# A helical minibinder on the surface of an HMA domain

The surface this binder covers belongs to an HMA domain-containing protein. It is mostly helical, with small alanines and exposed backbone lying among a methionine, a cysteine and several charged residues. The binder is a 68-residue miniprotein that meets it mainly through its first and third helices.

Target sequence: MNTIKNLILFSIVLIAGKASAQQITTAELQVTGLTCSMCSQATEKSLRTLDFVEAIEPDLNKNLFAITFKKDKAVNIDQIRKKVEAAGFSVGNLTAVFNFNNTKVDDKGLATAGNNVYQFLNQKNQILNGPVTATVVDKNFISGSAFKKKAAQLKSDTYANGEGLVNGKKTRIYHLST

Starting binder sequence: SPSPQEFEAFLDDFVSSRERYFDAVDNGDYDAAIRIAKRFMKKNEDMLREYPDFKRAMQEILDAAQAA

In silico complex, binder last:
Amino acid sequence: MNTIKNLILFSIVLIAGKASAQQITTAELQVTGLTCSMCSQATEKSLRTLDFVEAIEPDLNKNLFAITFKKDKAVNIDQIRKKVEAAGFSVGNLTAVFNFNNTKVDDKGLATAGNNVYQFLNQKNQILNGPVTATVVDKNFISGSAFKKKAAQLKSDTYANGEGLVNGKKTRIYHLST
Amino acid sequence: SPSPQEFEAFLDDFVSSRERYFDAVDNGDYDAAIRIAKRFMKKNEDMLREYPDFKRAMQEILDAAQAA
Repeated sequence: MNTIKNLILFSIVLIAGKASAQQITTAELQVTGLTCSMCSQATEKSLRTLDFVEAIEPDLNKNLFAITFKKDKAVNIDQIRKKVEAAGFSVGNLTAVFNFNNTKVDDKGLATAGNNVYQFLNQKNQILNGPVTATVVDKNFISGSAFKKKAAQLKSDTYANGEGLVNGKKTRIYHLST
Repeated sequence: SPSPQEFEAFLDDFVSSRERYFDAVDNGDYDAAIRIAKRFMKKNEDMLREYPDFKRAMQEILDAAQAA
């Protein structure tokens, strides 16, 4: 009398579909307070620690960094700002080329692409395909006075906080001006 | 003026200290943020005298944490 307990292990192989990284191809980053080559070196050194950065070309005359991103890496926009702040400066302008593939912008201007959710301030009800140049206008990506003015105009909790509910989940939303 | 190695070590310390400072602020630990900024400024007093832009950057966030 031997009871063989065969535990049928239901092996759920969760093939987590790799979320297709949204391609952000290039950016022009303007920083505030950058006046010397050693200050530019600190900023460049900090930005190069980001695993999604391929190349950086500084332009000291414009206080600007031309950034090329890696093709198959998700770009974390908030990490760009954090690295600028760690170098001792602030973001003055971040304008990037976003490559969209059959991406719906809804009637409120909301779009999801790869790991990022965007709120377009001046685009609605369309399908985006190909490159779109847009400026990130969230808190700490523009001057404090410009942010206050835009927040007063938009009267949006999503803009004020940089977050909103997407499918019931609190989600980072980047606000884009084109 | 410092050697290239001395300046590189200073930049690493500056960036690392500011990252730890902002992490402390994000956690609401302003006492830690103040300590981090003060310790960096004391340790690097001579270098900060030579590079006033870095001194100003650290002083500004120290002042911000003290006002919080």

All structures and binding effects here are computed, and none has been tested by experiment. Each variant is compared with the working design, the best one so far. Target residues are marked as such, and all others are the binder's.

## Around target M38

Q: What happens with F7E and E8D together in helix 1?

A: Predicted binding is stronger, and both replacements enter the working design. E7 lies against target M38 as the phenylalanine did, and the shorter D8 keeps the salt bridge to target K45. F10 and L11 now reach target M38 too, while D53 stops touching target C39. Better packing around the methionine may explain the gain, but neither replacement is tested alone.

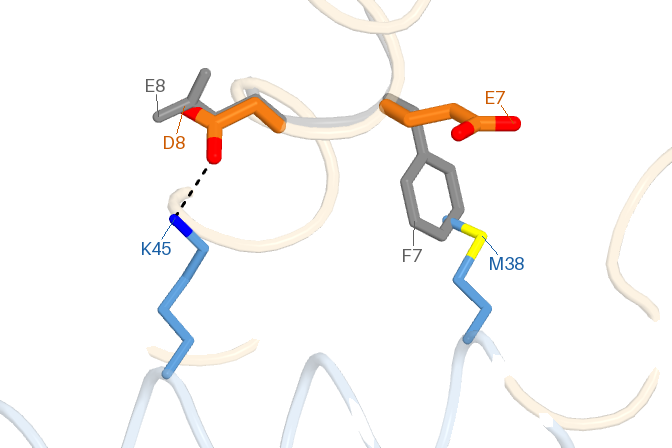
F7E and E8D beside target M38 and K45, with old side chains in gray, new ones in orange and target residues in blue. Only one of the repeated predictions is pictured each time, with dashes for its possible hydrogen bonds; the text follows the consensus of the predictions, so the two can differ.

Q: How does Y51V, in the loop before helix 3, fare?

A: Predicted binding is about the same, so Y51 stays. Valine touches target M38 just as tyrosine does, which suggests that this contact needs no aromatic ring.

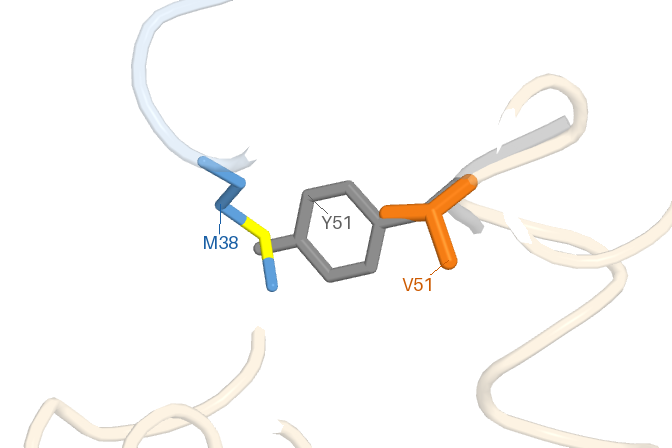
Y51V next to target M38.

Q: What does F54Y do in helix 3?

A: It is predicted to weaken binding and is set aside. F54 rests on target M38, C39 and A42. Tyrosine keeps these contacts and adds hydrogen bonds to the backbone of target M38 and C39, so the contacts alone do not explain the loss. Stripping water from the hydroxyl may cost more than those bonds repay.

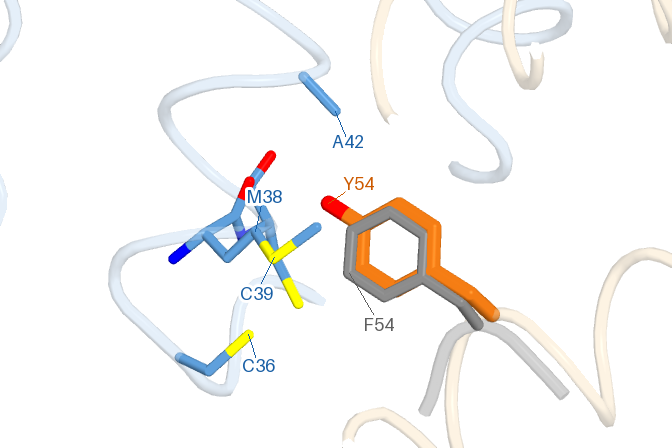
F54Y among target C36, M38, C39 and A42.

## The helix end around target A86 and A87

Q: What comes of combining E7F, D8Q and F14Q in helix 1 with A57M in helix 3?

A: Predicted binding is far weaker, and none is kept. In the working design, E7 touches target M38, D8 pairs with target K45, F14 covers target A87 and G88, and A57 grazes that glycine. The variant cannot be placed reliably, so its contacts are unknown. Losing the ring at 14 is a plausible cause, though any of the replacements could contribute.

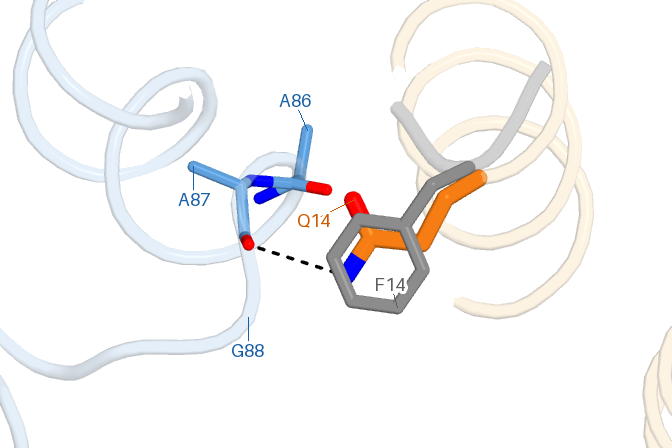
F14Q near target A86, A87 and G88.

Q: And R18L alone, in helix 1?

A: This is predicted to weaken binding greatly, so R18 remains. Arginine hydrogen-bonds to the backbone of target E85 and A86 and lies against target A86 and G88. With leucine, no dependable complex emerges. Backbone carbonyls exposed at the end of a helix suit a positively charged hydrogen-bond donor, so leucine probably removes an anchor.

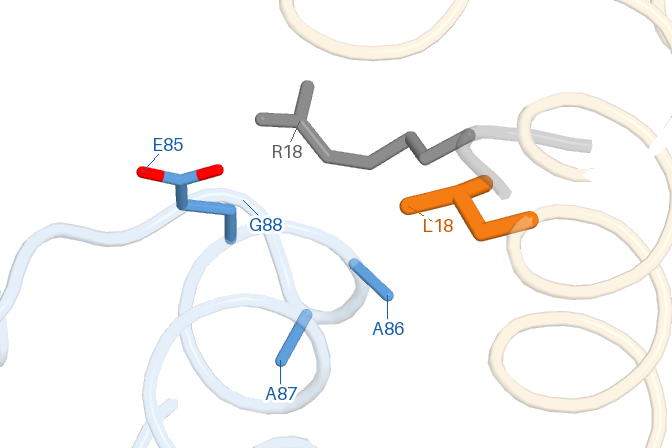
R18L with target E85, A86, A87 and G88.

Q: Does V15R, a turn earlier in that helix, make a difference?

A: Predicted binding hardly moves, and V15 is retained. Valine touches target S46 and A86, whereas arginine keeps only the serine contact and brings its positive charge near target K83. Elsewhere, D53 regains target C39 and L11 loses target K45. These gains and losses may cancel.

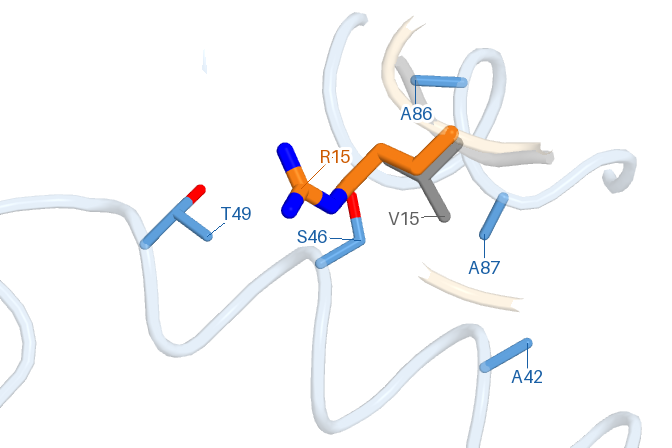
V15R facing target A42, S46, T49, A86 and A87.

Q: What is the effect of F14Y?

A: Predicted binding is much stronger, and Y14 joins the working design. Phenylalanine covers target A87 and G88, while tyrosine sits against target A42 and A87 and hydrogen-bonds to the latter's backbone. Nearby, R18 moves from target G88 to target A87, and F22 gains contact with target A86 as E19 loses it. The hydroxyl probably fixes the ring in a favorable position, although the same addition is unfavorable at 54.

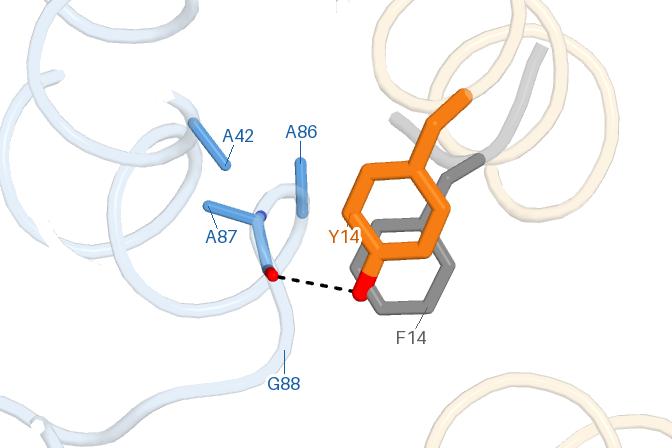
F14Y amid target A42, A86, A87 and G88.

## Along the binder's first helix

Q: How do D12P and Y14I fare together?

A: The pair is predicted to weaken binding sharply and is dropped. Proline cannot make the salt bridge from D12 to target K45, and isoleucine cannot make the hydrogen bond from Y14 to target A87. Proline also tends to disrupt helices. The model finds no trustworthy arrangement, and the two effects cannot be separated.

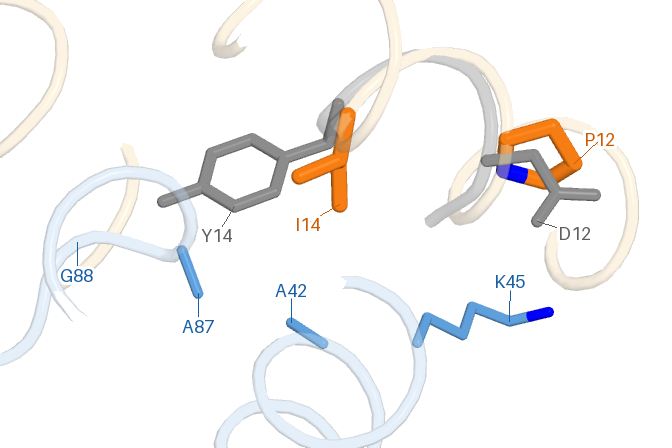
Y14I and D12P laid onto the earlier design's pose, with target A42, K45, A87 and G88.

Q: What about L11I, Y14Q, F22Y and D26S?

A: Predicted binding is much weaker, leaving the working design as it is. I11 keeps target M38 and A42 but loses target Q41 and K45. Q14 still hydrogen-bonds to the backbone of target A87, without the ring's packing. Y22 touches target E85 in place of target A86, and position 26 makes no lasting contact either way. R18 also loses its bond to target A86. A hydrogen bond at 14 may be insufficient without the ring, but the other replacements cloud that inference.

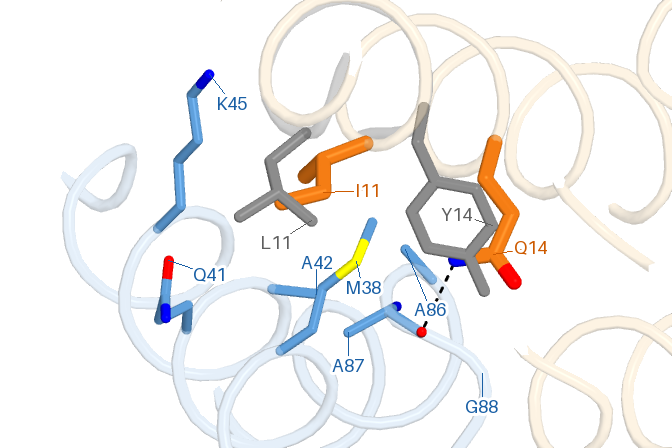
L11I and Y14Q with target M38, Q41, A42, K45 and A86 to G88.

Q: Where do D8Y, L11H, V15M and R18Q lead?

A: They give far weaker predicted binding and are discarded. Beforehand, D8 pairs with target K45, L11 spans target M38, Q41, A42 and K45, V15 meets target S46, and R18 holds the target backbone. The variant's placement is too uncertain to show new contacts. Losing R18 may be enough, judging from R18L, but glutamine is not tested alone.

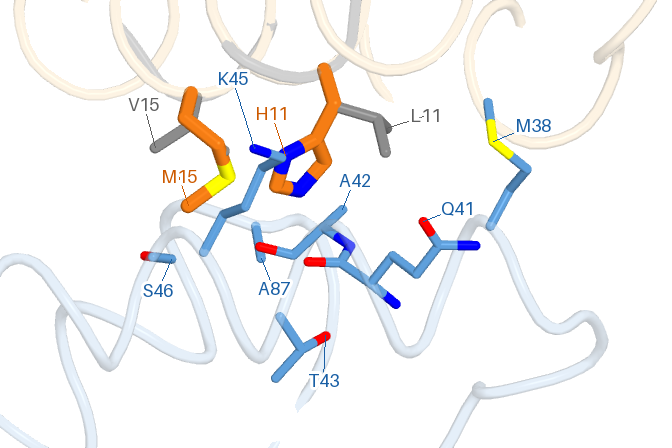
L11H and V15M laid onto the earlier design's pose, near target M38, Q41, A42, K45, S46 and A87.

Q: What does E19L change?

A: It is predicted to strengthen binding and is carried forward. Glutamate forms a salt bridge with target K83, whereas leucine nestles against target T49 and K83, and V15 gains contact with target K45. An exposed salt bridge often contributes little because water competes for both charges. Covering the threonine's methyl group and the lysine's hydrocarbon stem may be worth more.

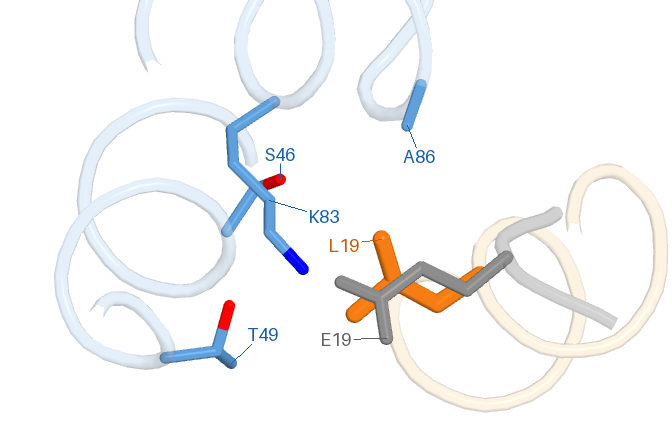
E19L beside target S46, T49, K83 and A86.

## The third helix and target C39

Q: What follows from F22Y in helix 1, R35A in helix 2, and D53I and A57L in helix 3?

A: Predicted binding is stronger, and the working design takes all four. I53 trades the aspartate's hydrogen bond to target T35 for contact with target C39. L57 reaches target G88 and F89, where alanine had no stable contact. Y22 stays on target A86, position 35 remains without a steady partner, and D12 adds packing against target K45. The nonpolar contacts of helix 3 are a plausible source of the gain, though no variant isolates them.

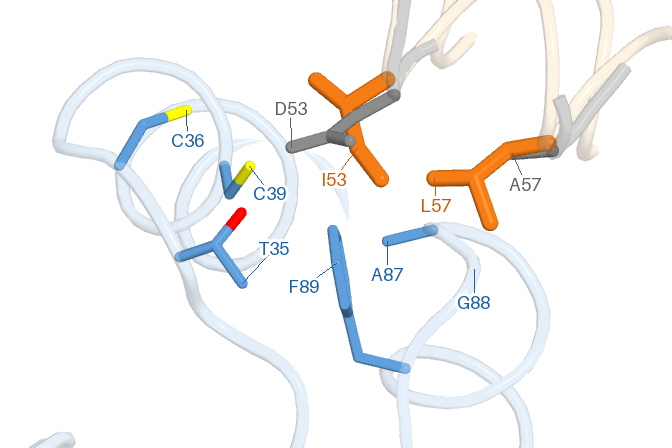
D53I and A57L with target T35, C36, C39, A87, G88 and F89.

Q: How does I53W compare?

A: Predicted binding is essentially unchanged, so I53 stays. Both side chains rest on target C39, and the much larger tryptophan finds no additional partner. Extra bulk seems to be tolerated here without benefit.

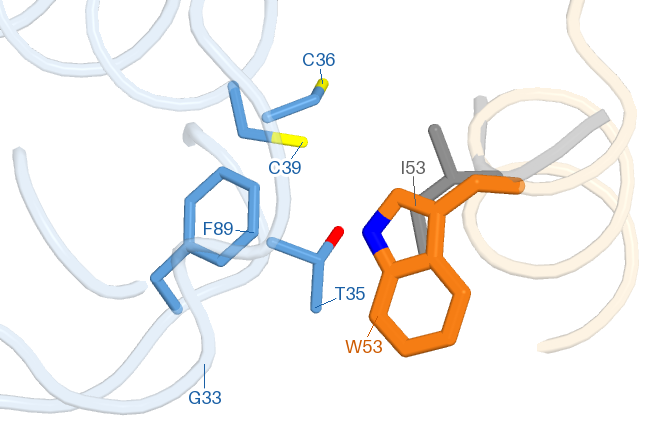
I53W near target G33, T35, C36, C39 and F89.

## The flanks at target K83 and M38

Q: What happens with L11P and L19E in helix 1?

A: Predicted binding is far weaker, and neither is adopted. L11 touches target M38, Q41 and K45, but proline only brushes the lysine. E19 restores the salt bridge to target K83 and touches target A86, giving up target T49. The binder shifts, with E7 leaving target M38 and D8 losing its salt bridge. Proline probably distorts the helix, and glutamate is already the less favored choice at 19.

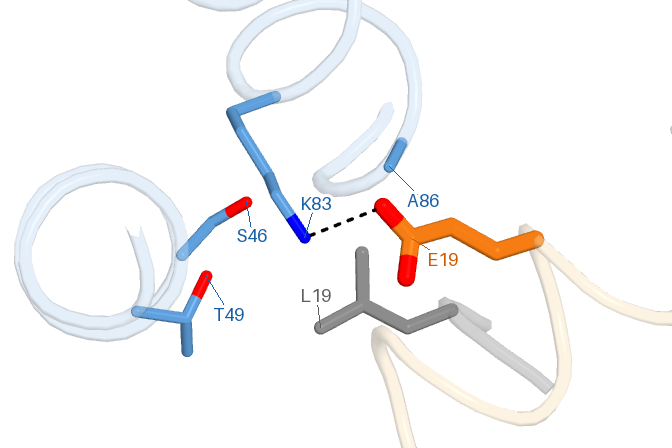
L19E beside target S46, T49, K83 and A86.

Q: And L19V together with F54Y?

A: These are predicted to weaken binding severely, so L19 and F54 remain. The shorter valine loses target T49 and scarcely reaches target K83. Y54 again hydrogen-bonds to the backbone of target M38 and C39, but now loses the packing against target C39 and A42. F54Y is unfavorable alone in an earlier design, and reduced reach at 19 may add to the cost.

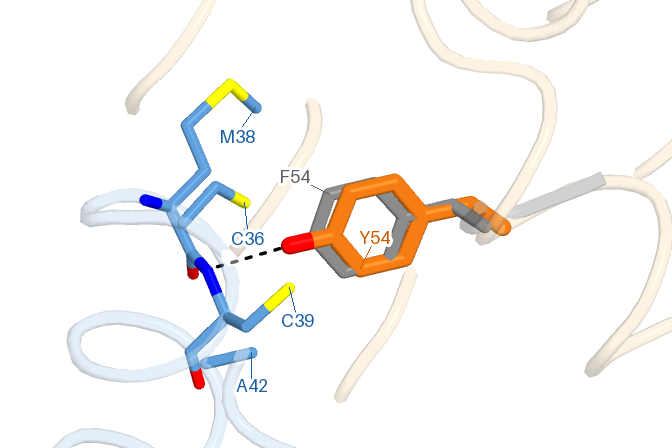
F54Y with target C36, M38, C39 and A42.

## Target K45 and the binder's charged surface

Q: What does D8Q do by itself?

A: Predicted binding holds level, and the working design keeps D8. The salt bridge from helix 1 to target K45 gives way to hydrogen bonds with target Q41 and K45, while D12 loses its packing against the lysine. Neutral polar contacts appear able to stand in for the charge.

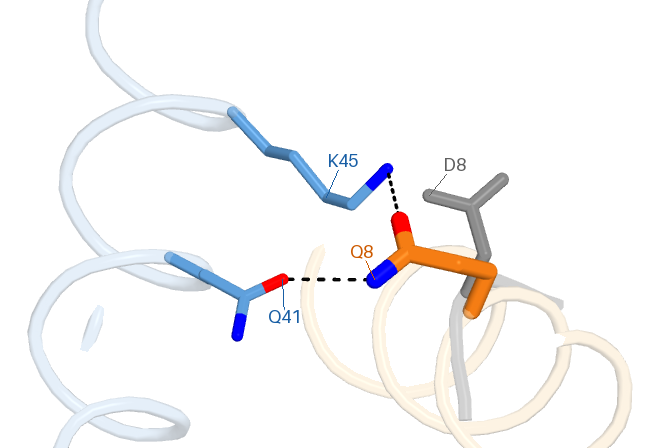
D8Q next to target Q41 and K45.

Q: What about D12Q, one turn along?

A: There is no clear change in predicted binding, and D12 stays. Aspartate lies against target K45 and forms a salt bridge with it, whereas glutamine makes only glancing contact. The bridge seems dispensable, perhaps because D8 still pairs with the same lysine.

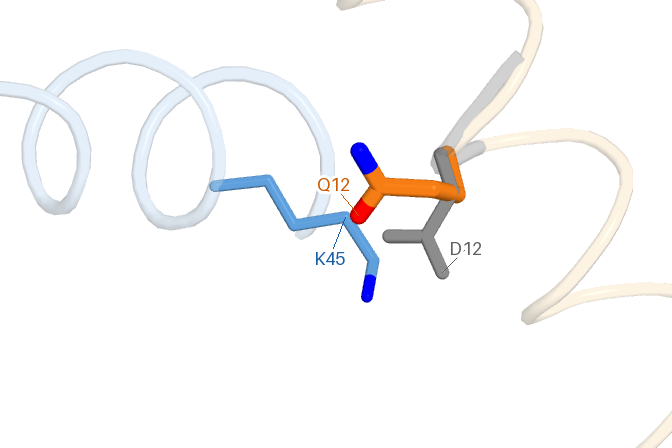
D12Q next to target K45.

Q: Does R49E in helix 2 matter?

A: Predicted binding is much the same, so R49 is retained. Neither side chain contacts the target consistently, which probably explains why reversing the charge has so little effect. D12 loses its packing against target K45 at no evident cost.

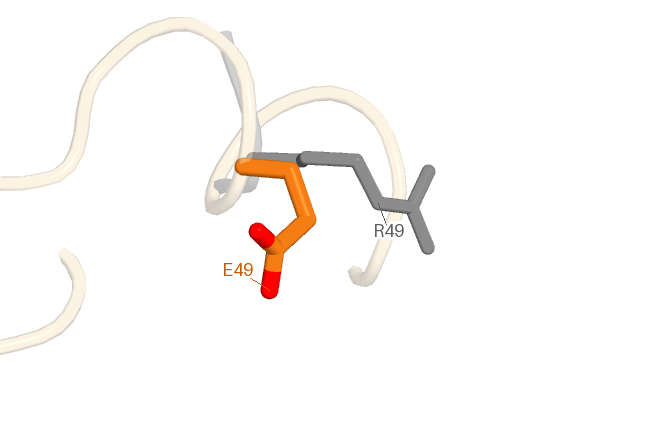
R49E, with no target residue close enough to be drawn.

## The whole interface

The best design of the series carries F7E, E8D, F14Y, E19L, F22Y, R35A, D53I and A57L. Its predicted binding is far stronger than that of the start, and its interface is modeled with confidence.

Final binder sequence: SPSPQEEDAFLDDYVSSRLRYYDAVDNGDYDAAIAIAKRFMKKNEDMLREYPIFKRLMQEILDAAQAA

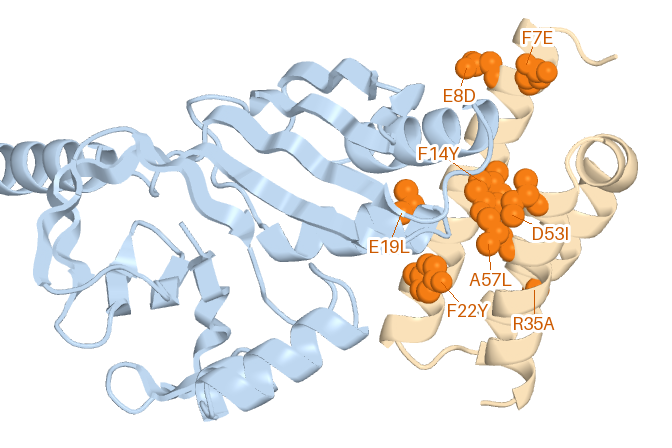
The final complex, with the target in pale blue, the binder in pale orange and side chains that differ from the start as orange spheres.

The predictions favor a binder that grips the exposed backbone at target A86 and A87 with side chains that both pack and donate hydrogen bonds: tyrosine at 14 and arginine at 18. Around these they favor nonpolar contacts, most clearly leucine at 19 against target T49 and K83, and phenylalanine at 54 over target M38, C39 and A42. L11, I53 and L57 fit this pattern, although their support comes from combined replacements.

Positions 8 and 12, facing target K45, each accept aspartate or glutamine while the other stays acidic. Positions 15, 49, 51 and 53 also show some latitude. The predictions argue against losing R18, adding a hydroxyl at 54 or returning to glutamate at 19. With less certainty, they also disfavor removing the ring at 14, shortening the side chain at 19 or putting proline in the contact stretch of helix 1.